Nanobody design against a Lactobacillales NUDIX domain-containing protein

The site on this NUDIX domain-containing protein from Lactobacillales posed a mixed chemical problem. Built mostly of β-strands, it offered aliphatic and aromatic side chains to cover, charged groups among them to accommodate, and backbone that could accept or donate hydrogen bonds. All structures and binding outcomes here came from computational prediction, and none was measured experimentally.

Target sequence: MRARVIIYNPKLDSILLIHRKKNGRDYWVIPGGGAKNQETPTQTAIREIKEELDLDFVPQELSSIFEIAEEDEVQKVFLLKPI

Starting nanobody: QVQLVESGGGLVQAGGSLRLSCAASGRTSRLFLMGWFRQAQGKEREFVATIMVVVGFRYYTNSVKGRFTISRDDATNTVYLQMNSLKPEDTAIYYCAALRLDNFRITPDYDAWDYWGQGTQVTVSS

Residues are numbered sequentially along each chain, without an antibody numbering scheme. A script chose changes to the binder, and each candidate was built from and compared with the reference, the best design up to that point.

The first candidate carried Phe57Leu in CDR2, where the ring had rested on target Asp13, Ser14 and Ile15. Predicted affinity was lower. The complex could not be modelled reliably, but this patch may need a broader, flatter side chain than leucine.

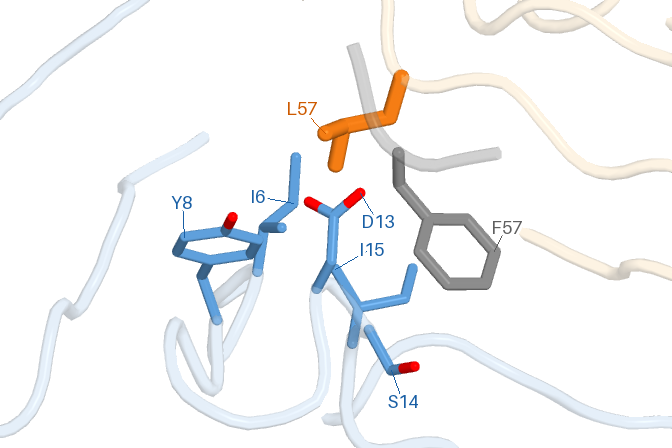
Phe57Leu near target Asp13, Ser14 and Ile15, with the old side chain gray, the new one orange and target residues blue. Each close-up shows one of several predicted models, with close polar atoms joined by dashes; the text counts only contacts that most of the models share.

Asp111Ile replaced a CDR3 carboxylate that formed a salt bridge with target Arg25. It lowered predicted affinity. No dependable pose emerged, and losing the charge pair was the likely cost.

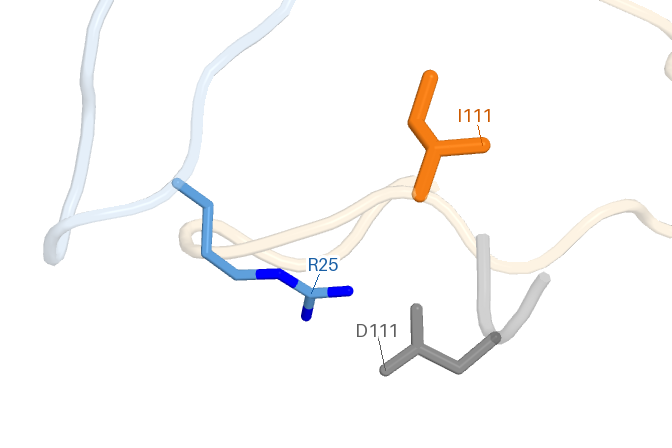
Asp111Ile beside target Arg25, with the designs superimposed.

Val54Phe/Arg58Lys/Arg105Gly altered CDR2 residues that lay against target Ile65 and Phe66 and grazed Asp13, respectively, and a CDR3 arginine resting on target Tyr27. Predicted affinity fell. With the placement uncertain and three changes together, no single cause could be identified.

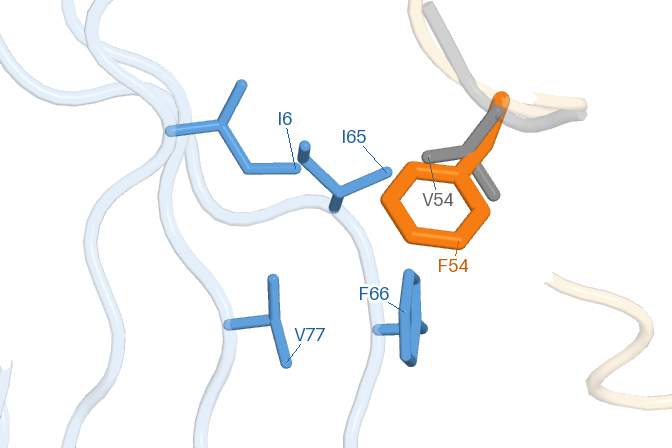
Val54Phe near target Ile65 and Phe66, with the designs superimposed.

Leu101Ala shortened a CDR3 side chain lying on target Phe66 and Ile68. Predicted affinity was about the same, and leucine stayed. Alanine only brushed Ile68 and binder Phe57 left target Asp13, but binder Asp102 gained a backbone hydrogen bond to target Gln75, perhaps compensating.

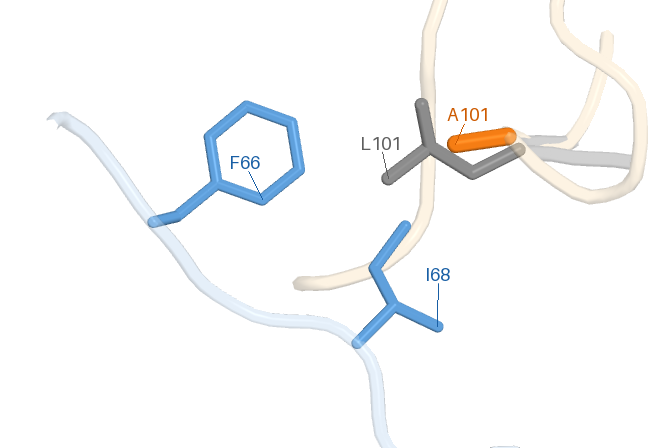
Leu101Ala beside target Phe66 and Ile68.

Phe57His/Arg105Tyr/Ile106Val involved the residues on the target's Asp13–Ile15 patch and Tyr27, plus a CDR3 isoleucine that touched target Leu17 and paired backbones with Trp28. This candidate had lower predicted affinity. Its pose was unresolved, and the three effects could not be separated.

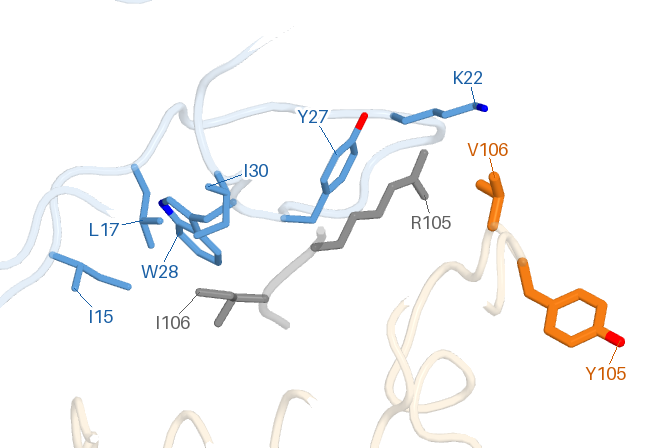
Ile106Val and Arg105Tyr near target Leu17, Tyr27 and Trp28, with the designs superimposed.

Phe57Trp/Phe104Leu/Arg105Tyr revisited two of those positions and replaced a CDR3 ring that contacted target Arg4, Ile30, Ile68, Gln75 and Val77, its backbone bonded to Ile30. Predicted affinity was much higher, and this became the reference. Trp57 extended to target Tyr8 and Tyr105 spanned target Tyr27 and Val29, while Leu104 kept only Arg4 and Ile68. Binder Val55 traded target Leu79 for Tyr8, binder Met52 left target Ile6, and binder Arg58 gained a backbone hydrogen bond to target Asp13. Wider aromatic coverage plausibly helped, though no change was tested alone.

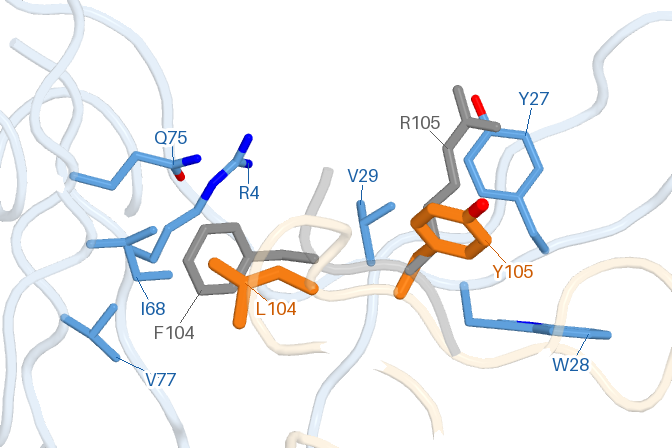
Phe104Leu and Arg105Tyr among target Arg4, Tyr27, Val29 and Ile68.

Val55Gly removed the CDR2 side chain that sat on target Ile6 and Tyr8. Predicted affinity dropped sharply. Glycine made no lasting contact and the nanobody bound differently, suggesting that valine had been a hydrophobic anchor or had steadied its loop.

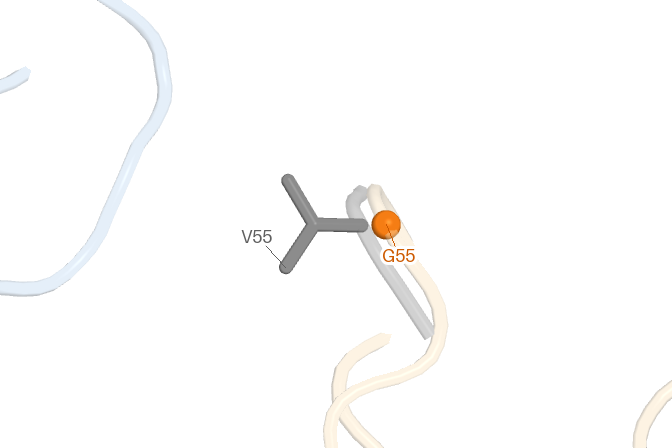
Val55Gly with the designs superimposed and no target residue near enough to draw.

Arg30Asp reversed a CDR1 charge that now only grazed target Ile68 and Ala69. It left predicted affinity essentially unchanged and was not kept. Aspartate had no steady partner, while binder Asp109 settled against target Arg25. Position 30 seemed to contribute little.

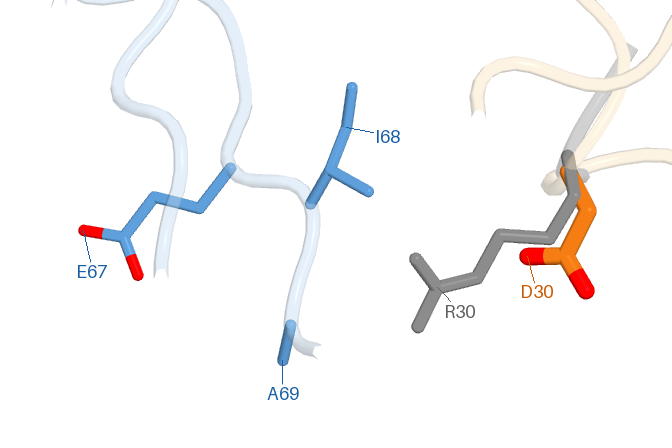
Arg30Asp near target Glu67, Ile68 and Ala69.

Gly56Thr/Ile106Ser/Asp111Ser replaced a CDR2 glycine brushing target Tyr8 and Asp13, the isoleucine at target Leu17 and Trp28, and a partner of target Arg25. The result was lower predicted affinity. In an altered pose, Ser106 grazed target Ser63 and the other two had no stable contact. Giving up both hydrophobic packing and a salt bridge may have dislodged CDR3.

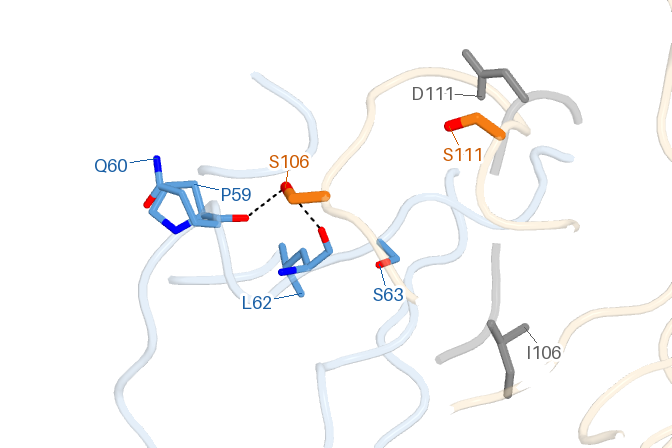
Ile106Ser and Asp111Ser near target Pro59, Gln60, Leu62 and Ser63, with the designs superimposed.

Asp109Thr neutralized the other CDR3 aspartate paired with target Arg25. Predicted affinity was much lower. No trustworthy pose was found, but together with Asp111Ile this suggested that the arginine needed both carboxylates.

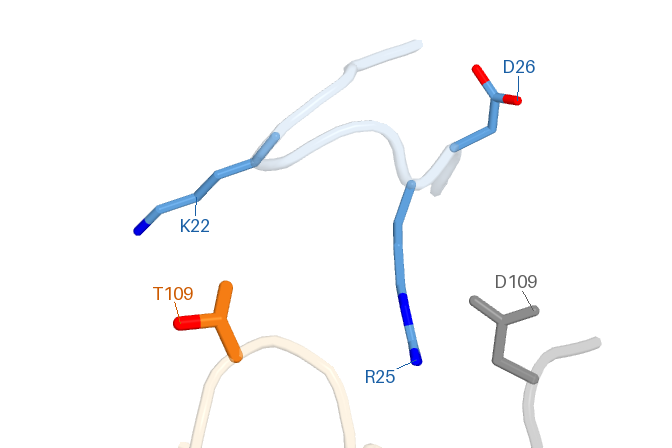
Asp109Thr near target Lys22, Arg25 and Asp26, with the designs superimposed.

Ile106Leu moved the branch point of the residue that touched target Leu17 and bonded to the Trp28 backbone. Predicted affinity fell steeply. There was no reliable complex to explain why, although hydrophobicity alone was evidently insufficient.

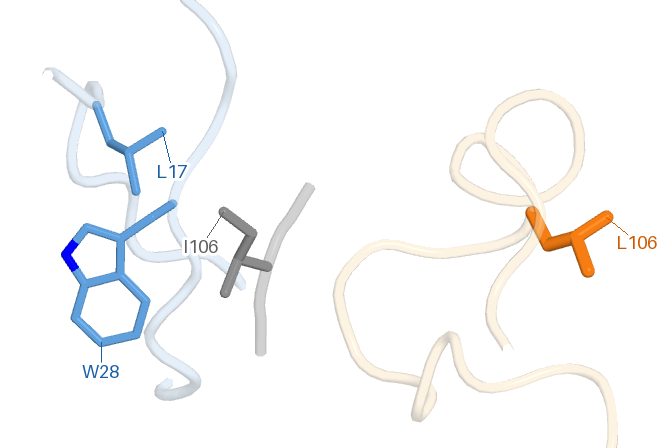
Ile106Leu beside target Leu17 and Trp28, with the designs superimposed.

Ile106Phe put a ring at that same position, by target Leu17 and Trp28. Predicted affinity rose greatly, making this the reference. Phe106 kept the backbone bond and packed against Trp28 instead of Leu17. Binder Leu104 gained packing and a backbone bond with target Ile30, and binder Thr107 bonded to the backbone of target Asp26, although binder Trp57 left target Asp13. Aromatic packing probably seated CDR3 better along the target strand.

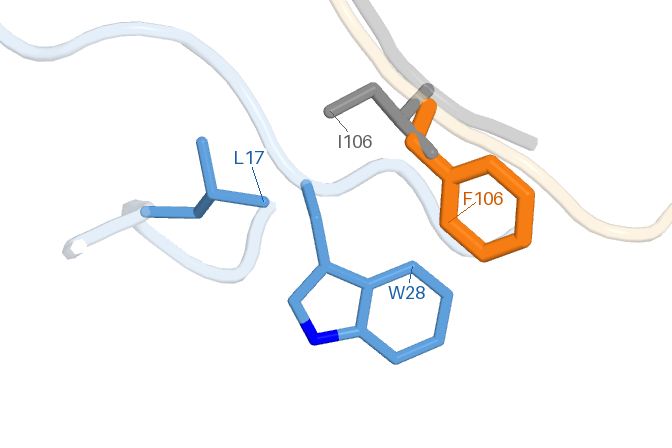
Ile106Phe beside target Leu17 and Trp28.

Arg30Ile/Phe32Val/Thr107Val changed CDR1 residues that skimmed target Ile68 and lay on target Ile30, respectively, and the threonine that bonded to target Asp26 and touched Tyr27. Predicted affinity was far lower. Binder Ile30 had no steady partner, Val32 hardly reached target Ile30, and Val107 shifted to target Arg25. The bond from binder Arg58 to target Asp13 also disappeared. Losing the ring, the hydroxyl or both could account for the decline.

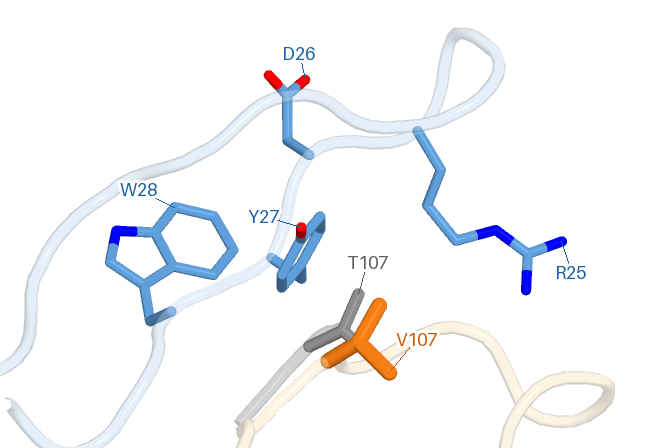
Thr107Val near target Arg25, Asp26, Tyr27 and Trp28.

Tyr105Asn/Asp109Arg/Asp111Leu replaced the ring on target Tyr27 and Val29 and both partners of target Arg25. A large fall in predicted affinity followed. The nanobody moved, bringing these residues to target Ser63, Ser64 and Ile65. Facing Arg25 with a positive charge and no carboxylates probably disfavored the earlier pose, though the lost ring may also have mattered.

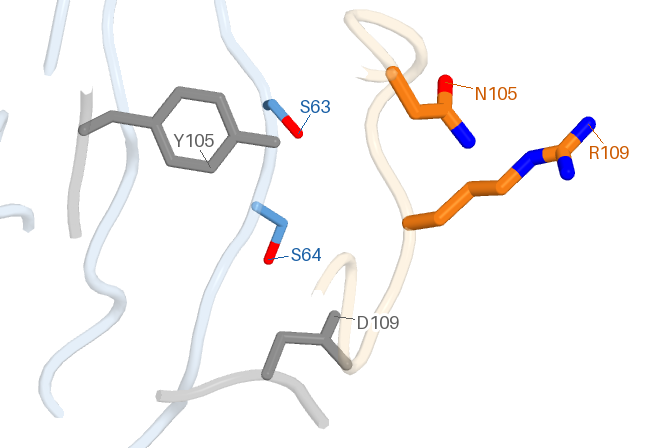
Asp109Arg and Tyr105Asn near target Ser63 and Ser64, with the designs superimposed.

Leu104Ser put a small polar group where leucine contacted target Arg4, Ile30, Phe66 and Ile68. Predicted affinity was much lower. Serine kept Arg4 and Ile30, including the backbone bond, and added a hydrogen bond to target Gln75, but lost Phe66 and Ile68. Binder Arg58 and Asp109 also lost their bond to target Asp13 and salt bridge to target Arg25. The new bond apparently could not replace hydrophobic filling.

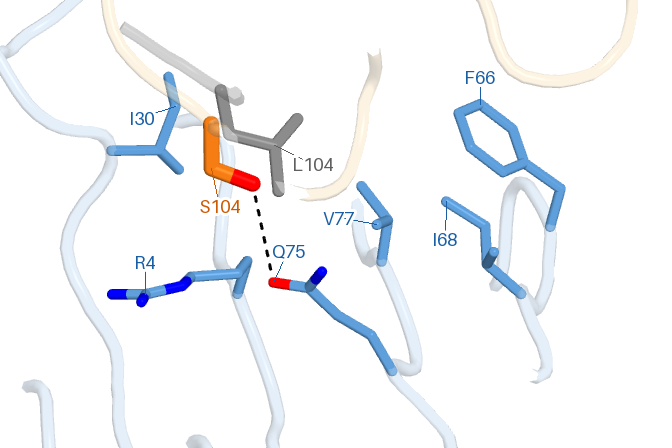
Leu104Ser among target Arg4, Ile30, Phe66, Ile68 and Gln75.

Asn103Lys changed a CDR3 residue with no lasting target contact. Predicted affinity was higher, and the candidate became the reference. Lysine had no steady partner either, but binder Asp102 now packed against target Ile68 and binder Leu104 reached target Val77. The effect was presumably indirect, perhaps through loop shape.

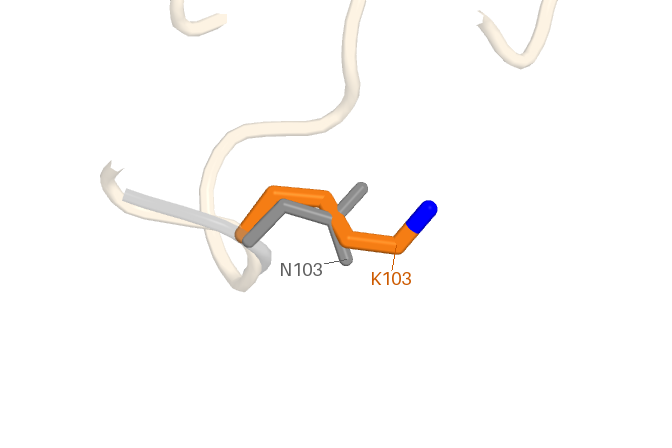
Asn103Lys, with no target residue near enough to draw.

Phe106Val removed the ring lying on target Trp28. Predicted affinity went down. Valine kept the backbone bond and touched target Leu17, but binder Pro108 lost target Trp28, and binder Leu104 lost packing on target Arg4 and Ile30. This supported the idea that the ring positioned its neighbors.

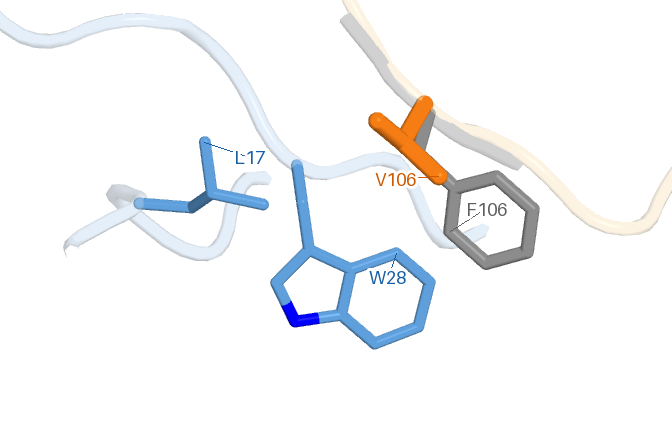
Phe106Val beside target Leu17 and Trp28.

Val54Tyr/Leu104Ile/Thr107Val altered the valine on target Phe66, the leucine in the pocket around target Ile30, and the threonine bonded to target Asp26. Predicted affinity came out far lower. Tyr54 added target Ile65, but Ile104 lost target Arg4, Phe66 and Val77, and Val107 lost the hydrogen bond, as did binder Arg58 at target Asp13. Poorer pocket filling and the missing hydroxyl were plausible causes, neither isolated.

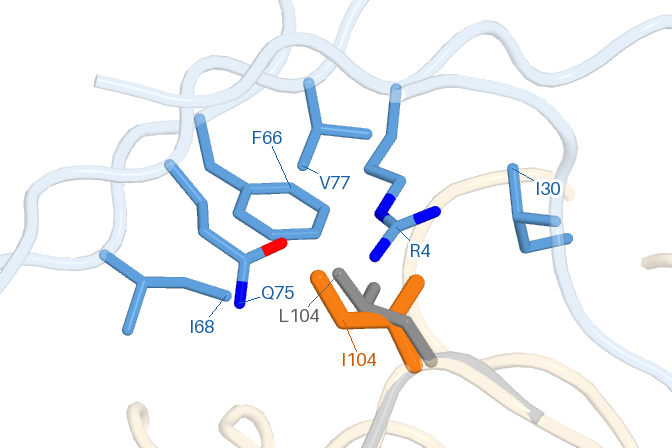
Leu104Ile among target Arg4, Ile30, Phe66, Ile68 and Val77.

The best design overall carried Phe57Trp/Asn103Lys/Phe104Leu/Arg105Tyr/Ile106Phe. Its interface was modelled with confidence, and its predicted affinity was far higher than that of the starting nanobody.

Final nanobody: QVQLVESGGGLVQAGGSLRLSCAASGRTSRLFLMGWFRQAQGKEREFVATIMVVVGWRYYTNSVKGRFTISRDDATNTVYLQMNSLKPEDTAIYYCAALRLDKLYFTPDYDAWDYWGQGTQVTVSS

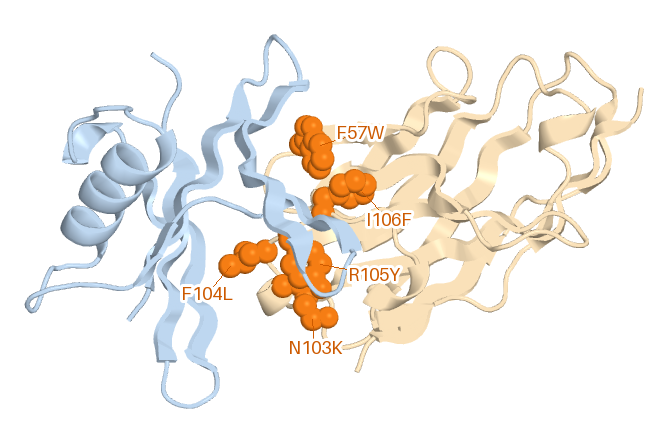
The whole final complex, with the target pale blue, the binder pale orange and side chains differing from the start as orange spheres.

The predictions favored a CDR3 hydrogen-bonded to the backbone of target Asp26, Trp28 and Ile30. Along it they favored leucine at binder position 104 to fill the mostly hydrophobic pocket, phenylalanine at 106 against target Trp28, and aspartates at both 109 and 111 for target Arg25. In CDR2, they favored valine at 55 on target Ile6 and Tyr8. Tryptophan at 57, tyrosine at 105 and threonine at 107 also suited the modelled interface, though the evidence came from combined changes. Lysine at 103 helped without steady contact, while positions 30 and 101 tolerated the substitutions tried. The predictions argued against removing either aspartate, glycine at 55, leucine at 57, serine at 104, and aliphatic replacements for the ring at 106.